The target is a bacterial PIN domain protein.

Target sequence: MRVYMDNCCLNRPFDDQSKMRIRLEAEAVLFIQEKIAAHEIELAWSYIVDYENSFNPFDEKQSAINDLKPFVTIDTDETDSILKNAVVIQKSGLKAFDALHVACAMETGCDYFITTDDTILKKLSGFAKIKVISPIEFIRILEEK

Starting binder sequence: MDKEEELEYFKKRVKFPSKFSPKQIAFILYFLFRDDEEKKEELEKFLKENNEELYEYYKKYTA

All structures here, and all gains, losses and ties in binding, are computed estimates rather than measurements.

The first variant makes four replacements in the binder: I to A at position 25, F to Y at 27, F to M at 31 and Y to I at 61. For binding, the set is predicted to be highly detrimental. In the starting design, binder F27 and F31 share target L83 and L100, while binder I25 touches target Y51 and binder Y61 touches target L83. The variant cannot be placed reliably on the target, so no single replacement can be blamed. The starting design remains the parent.

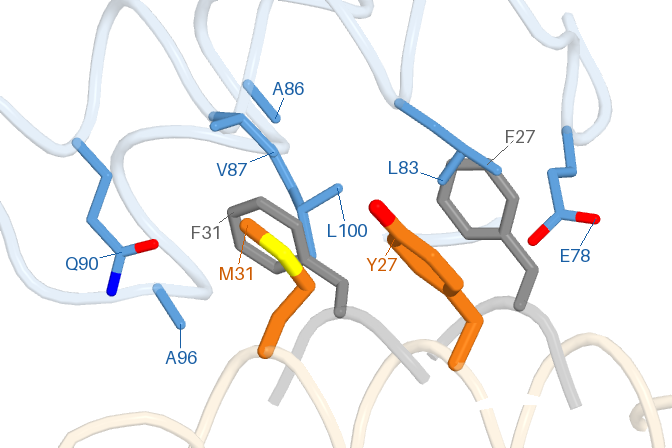
F to M at 31 and F to Y at 27, with old side chains gray, new ones orange and target residues, including E78, L83 and L100, blue. In every panel, a dashed line is a polar contact in that particular model; the text follows the consensus of the predictions, so the two can differ.

Next is R to A at position 13, and the predicted verdict is neutral for binding. The arginine, on the binder's first helix, rests against target F55, whereas alanine makes no lasting contact. That interaction seems to be worth little here. The parent keeps R13.

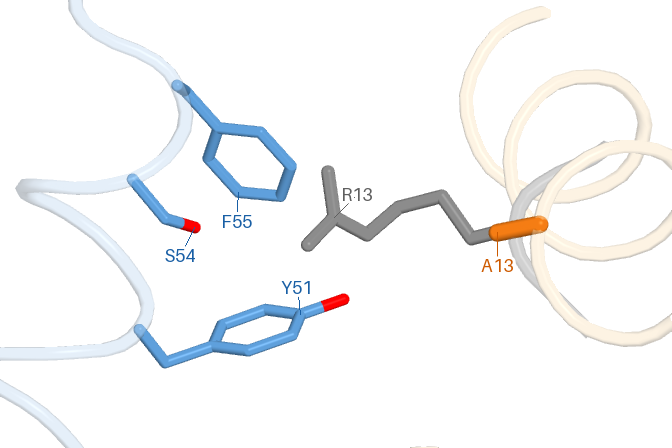
R to A at 13, with target Y51, S54 and F55.

Given F to M at position 31 alone, the binder is predicted to hold the target more loosely. From the second helix, the phenylalanine reaches target L83, A86, V87, Q90, A96 and L100. Methionine adds a backbone hydrogen bond with target Q90 but gives up L83, A96 and L100. A broad ring probably fills this mostly nonpolar pocket better than a thin, flexible chain, and F31 stays.

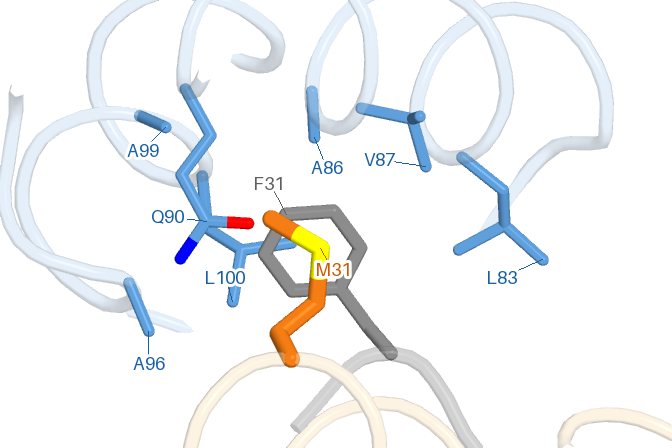
F to M at 31, with target L83, V87, Q90, A96 and L100.

With F to S at position 27 and F to Y at 31, computed binding comes out far weaker than for the parent. Both original rings touch target L83 and L100, and the variant has no dependable bound structure. Serine removes nonpolar surface, while tyrosine may push a hydroxyl into a greasy pocket. Either could contribute, and neither is kept.

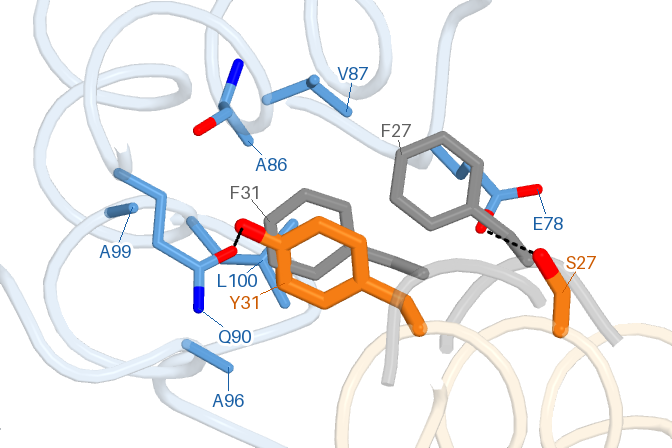
F to Y at 31 and F to S at 27, with target E78, A86, A99 and L100.

If L goes to F at position 32, the binder is expected to bind more strongly. Leucine at this second-helix position touches only target F97, while phenylalanine covers both A96 and F97. Neighboring binder F31 also picks up target A99, although binder I25 and I28 lose their contacts with target Y51 and F97, respectively. The larger ring plausibly covers this hydrophobic patch more completely. This variant becomes the parent.

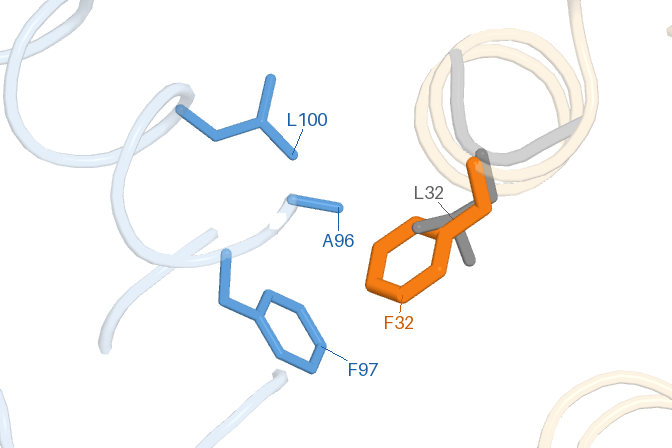
L to F at 32, with target A96, F97 and L100.

Combining Y to Q at position 9, R to A at 13, F to Q at 20 and Q to N at 24 is predicted to be very detrimental to binding. In the parent, Y9 and R13 meet target F55, and loop residue F20 lies on target D50 and Y51. Binder Q24 hydrogen bonds with target Y47 and D77. No trustworthy complex emerges, so losing the loop's ring and shortening the amide at 24 are only candidate causes. The set is dropped.

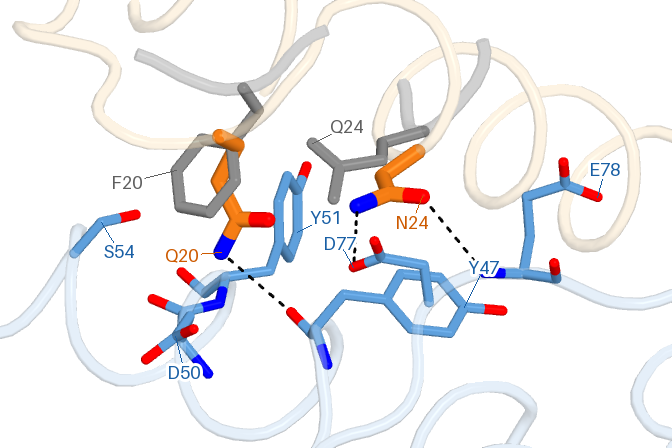
Q to N at 24 and F to Q at 20, with target Y47, D50, Y51 and D77.

Now take E to Y at position 6 with K to R at 23. The computed verdict is stabilizing for binding. The glutamate on the first helix has no regular partner, but tyrosine hydrogen bonds to target Y51 and sits against both Y51 and F97. Arginine preserves the salt bridge that lysine makes with target E78. The new aromatic contacts make binder Y6 the likelier contributor, though the two are not tested separately. Both go into the parent.

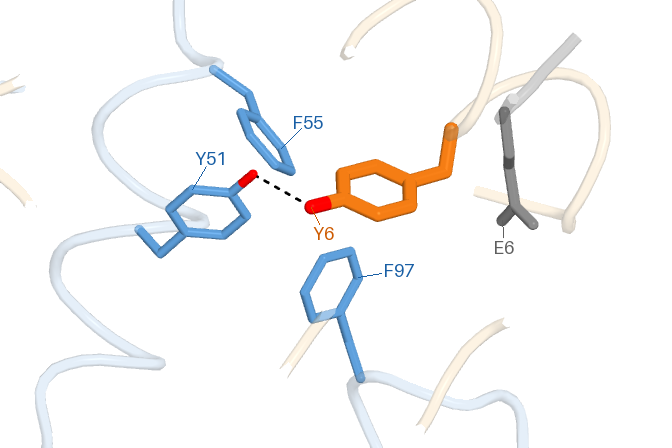
E to Y at 6, with target Y51, F55 and F97.

A variant carrying F to M at position 27, Y to W at 30, F to M at 31 and F to R at 32 is predicted to bind much more loosely. These four parent rings cover a hydrophobic stretch that includes target L83, A96, F97 and L100. Removing three and introducing a charge would plausibly spoil that match, but there is no reliable bound arrangement to inspect. The parent is unchanged.

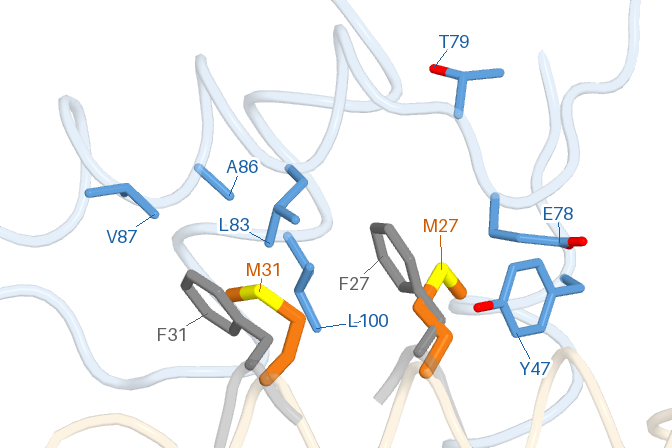
F to M at 31 and at 27, superimposed on the parent's pose, with target E78, L83, V87 and L100.

With S to T at position 18 and F to S at 27, modelled binding comes out about equal to the parent's. Loop position 18 makes no steady contact either way. Binder F27 touches target E78, I82, L83 and L100, and serine retains only L83. Binder Y61 gains target L83 while binder Y30 and F31 lose it, so the contacts do not readily explain the tie. The pair is not adopted, but it shifts suspicion for the earlier S27 and Y31 result toward the tyrosine, with the caveat that the parent has since changed.

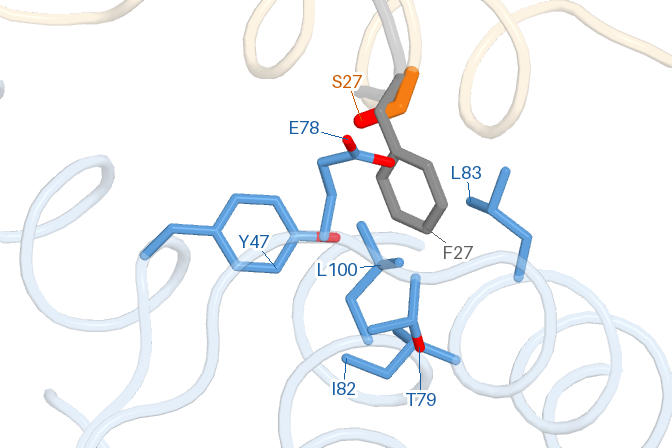
F to S at 27, with target E78, I82, L83 and L100.

If the binder takes Y to Q at position 9, F to S at 27, K to M at 59 and Y to K at 61, it is expected to bind more strongly. On the fourth helix, Y61 only grazes target E78 and L83, whereas lysine forms salt bridges with target E78 and D80. Binder S27 now hydrogen bonds to target E78 too. Binder Q9 keeps the contact with target F55, and position 59 stays out of the interface. Polar partners for the acidic patch are a reasonable explanation, although no replacement is isolated. All four carry forward.

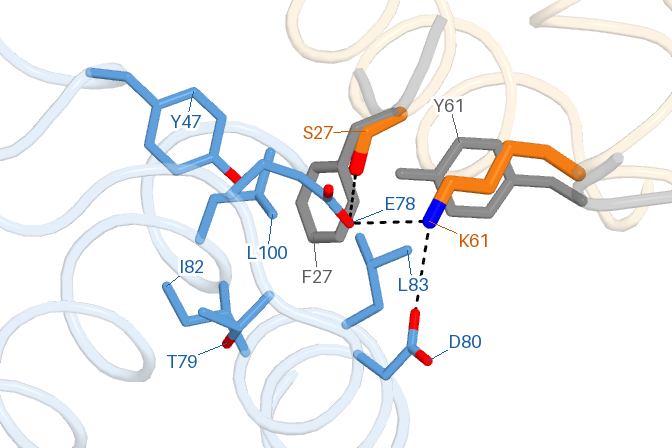
F to S at 27 and Y to K at 61, with target E78, D80 and L83.

As far as binding goes, M to Y at position 1, Q to F at 9, F to Y at 20 and R to L at 23 are together predicted to be severely detrimental. In the parent, M1 touches target F55 and F97, Q9 touches target F55, and F20 lies across target D50, Y51 and S54. Leucine cannot reproduce the salt bridge from binder R23 to target E78, but without a credible complex the cause stays open. None is retained.

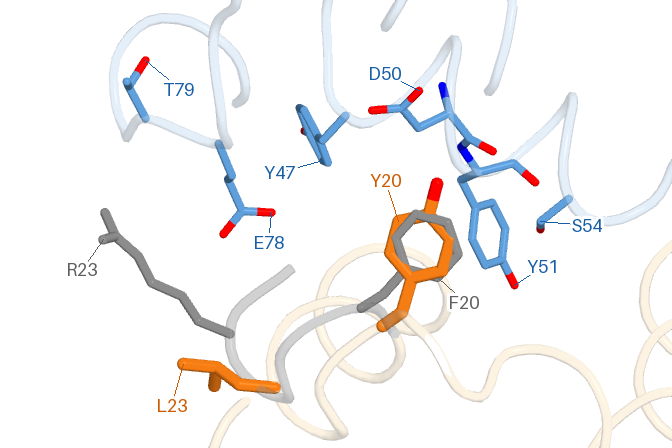
F to Y at 20 and R to L at 23, with target D50, Y51, S54 and E78.

For F to Y at position 20 by itself, the predicted verdict is strongly destabilizing for binding. Tyrosine keeps the contacts with target D50, Y51 and S54 and even adds a hydrogen bond to the D50 backbone, so the contacts do not account for the loss. Perhaps taking the hydroxyl out of water costs more than that bond repays. F20 stays, and this replacement could be enough to explain the previous result.

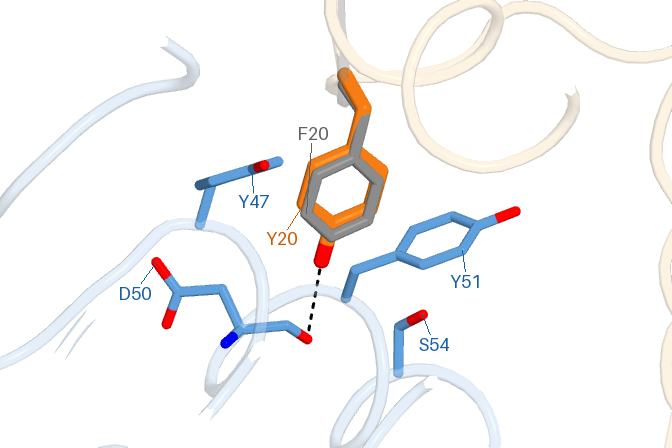
F to Y at 20, with target Y47, D50, Y51 and S54.

After F to M at position 20, R to L at 23, I to K at 25 and S to G at 27, the modelled hold on the target is far looser. Methionine reaches only target Y51, losing D50 and S54, and binder K25 finds no stable partner. Binder L23 and G27 give up the polar bonds to target E78, and binder K61 loses its bridge to target D80. Two parts of the interface appear to weaken at once, and the parent stands.

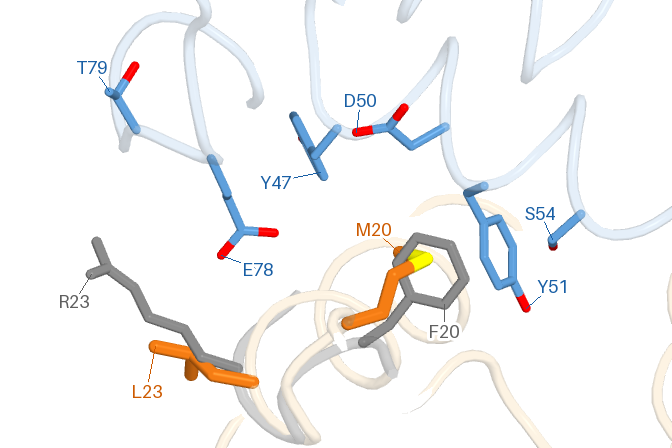
F to M at 20 and R to L at 23, with target D50, Y51, S54 and E78.

With Q to G at position 9, F to A at 31, F to I at 32 and R to K at 34, predicted binding comes out much weaker than for the parent. The variant has no convincing placement and is discarded. Alanine would leave much of the pocket between target A86 and L100 empty, which fits the earlier loss with methionine at 31. Still, the other replacements could disturb contacts with target F55, F97 and Q90, and glycine may loosen the first helix.

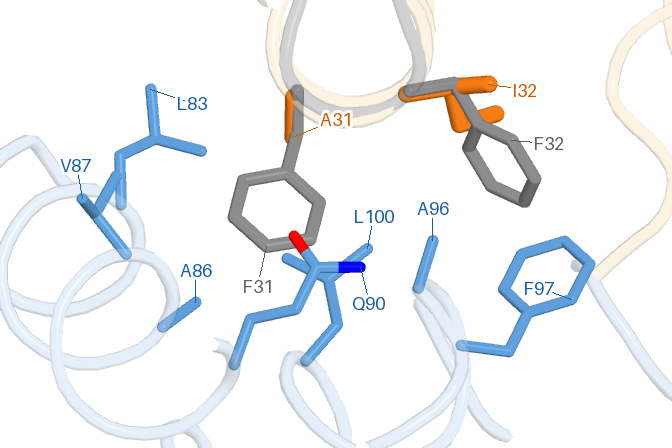
F to A at 31 and F to I at 32, superimposed on the parent's pose, with target A86, A96, F97 and L100.

Apply F to S at position 10, R to Y at 23, I to V at 25 and I to M at 28, and the binder is expected to bind far less strongly. Positions 10 and 25 only brush target Y51, before and after. Binder M28 keeps isoleucine's contacts with target Y47, I48 and Y51 and adds F97 and L100. However, position 23 loses its salt bridge to target E78, and binder Y6 its hydrogen bond to target Y51. Those losses may outweigh the extra packing, or methionine may itself fit poorly. The parent is kept.

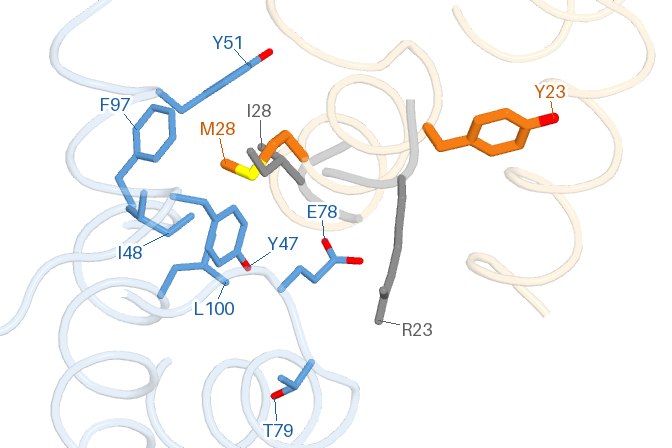
I to M at 28 and R to Y at 23, with target Y47, I48, Y51, E78 and F97.

Pairing I to M at position 28 with F to W at 32 is computed to be highly detrimental to binding. Methionine again adds target F97, and tryptophan touches target A96 and F97 just as phenylalanine does. Elsewhere, binder R23 loses its salt bridge to target E78, and binder Q24 its packing against target Y47 and D77. Binder K19 gains a bridge to target D50 but approaches the like-charged target K69. The longer or bulkier side chains may shift how the second helix sits. Neither is carried forward.

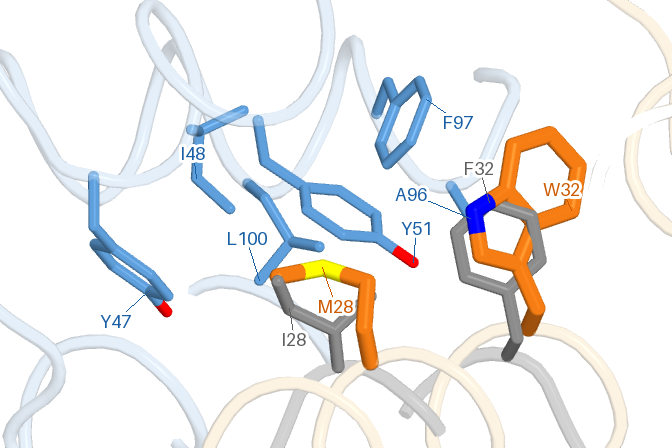
I to M at 28 and F to W at 32, with target Y47, Y51, A96 and F97.

The next change is F to L at position 32 plus R to W at 34, and the predicted verdict is destabilizing for binding. Leucine still touches target A96 and F97. Binder R34, in the loop after the second helix, leans on target V87 and hydrogen bonds to target Q90, while tryptophan hardly reaches either. Both replacements may cost something, since phenylalanine outperforms leucine in the earlier comparison at 32. The parent stays.

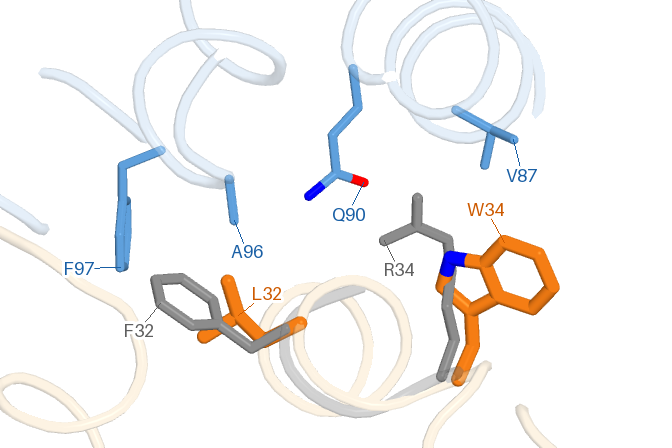
F to L at 32 and R to W at 34, with target V87, Q90, A96 and F97.

As for R to E at position 34 alone, the variant is predicted to bind more loosely. Glutamate loses the hydrogen bond to target Q90 and only skims target V87. Arginine probably suits this spot because its long chain can lie along the valine while its tip donates a hydrogen bond. R34 is retained.

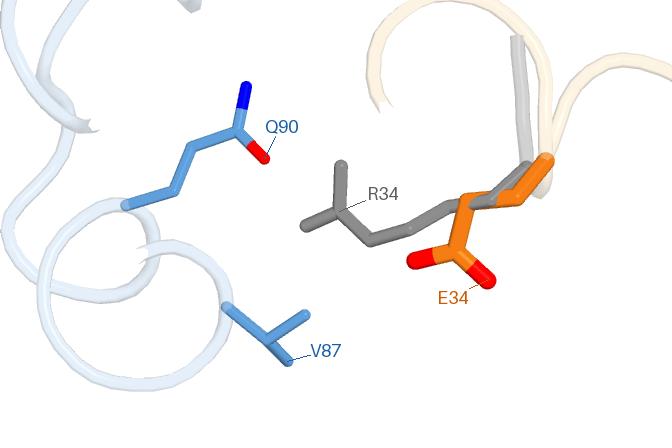
R to E at 34, with target V87 and Q90.

The best design overall is therefore the parent carrying Y6, Q9, R23, S27, F32, M59 and K61. It is predicted to bind far better than the starting design, and its interface is modelled with confidence.

Final binder sequence: MDKEEYLEQFKKRVKFPSKFSPRQIASILYFFFRDDEEKKEELEKFLKENNEELYEYYMKKTA

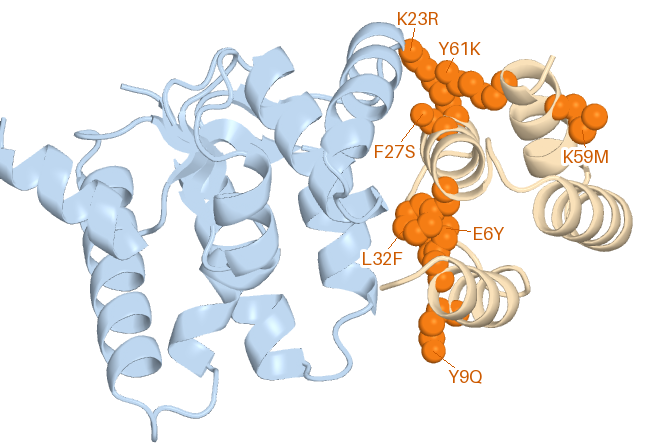
The whole final complex, with the target pale blue, the binder pale orange and side chains that differ from the start as orange spheres.

Against this target, the predictions favor a hydrophobic center on the binder's second helix: F31 in the pocket lined by target L83, A86, V87, A96, A99 and L100, F32 over target A96 and F97, and I28 against target Y47, I48 and Y51. They also favor phenylalanine at binder position 20, across target D50, Y51 and S54, and probably tyrosine at 6, among target Y51, F55 and F97.

Around that center, the favored design uses polar side chains. Binder R23, S27 and K61 engage target E78, with K61 also reaching target D80, while binder Q24 hydrogen bonds to target D77 and binder R34 to target Q90. Of these, only R34 is tested alone. Binder positions 9, 13 and 27 appear more forgiving.

The predictions argue most directly against tyrosine at 20, methionine at 31 and glutamate at 34. On the weaker evidence of combined replacements, they also discourage removing the positive charge at 23, putting methionine at 28, or swapping either phenylalanine at 31 or 32 for the other side chains tried.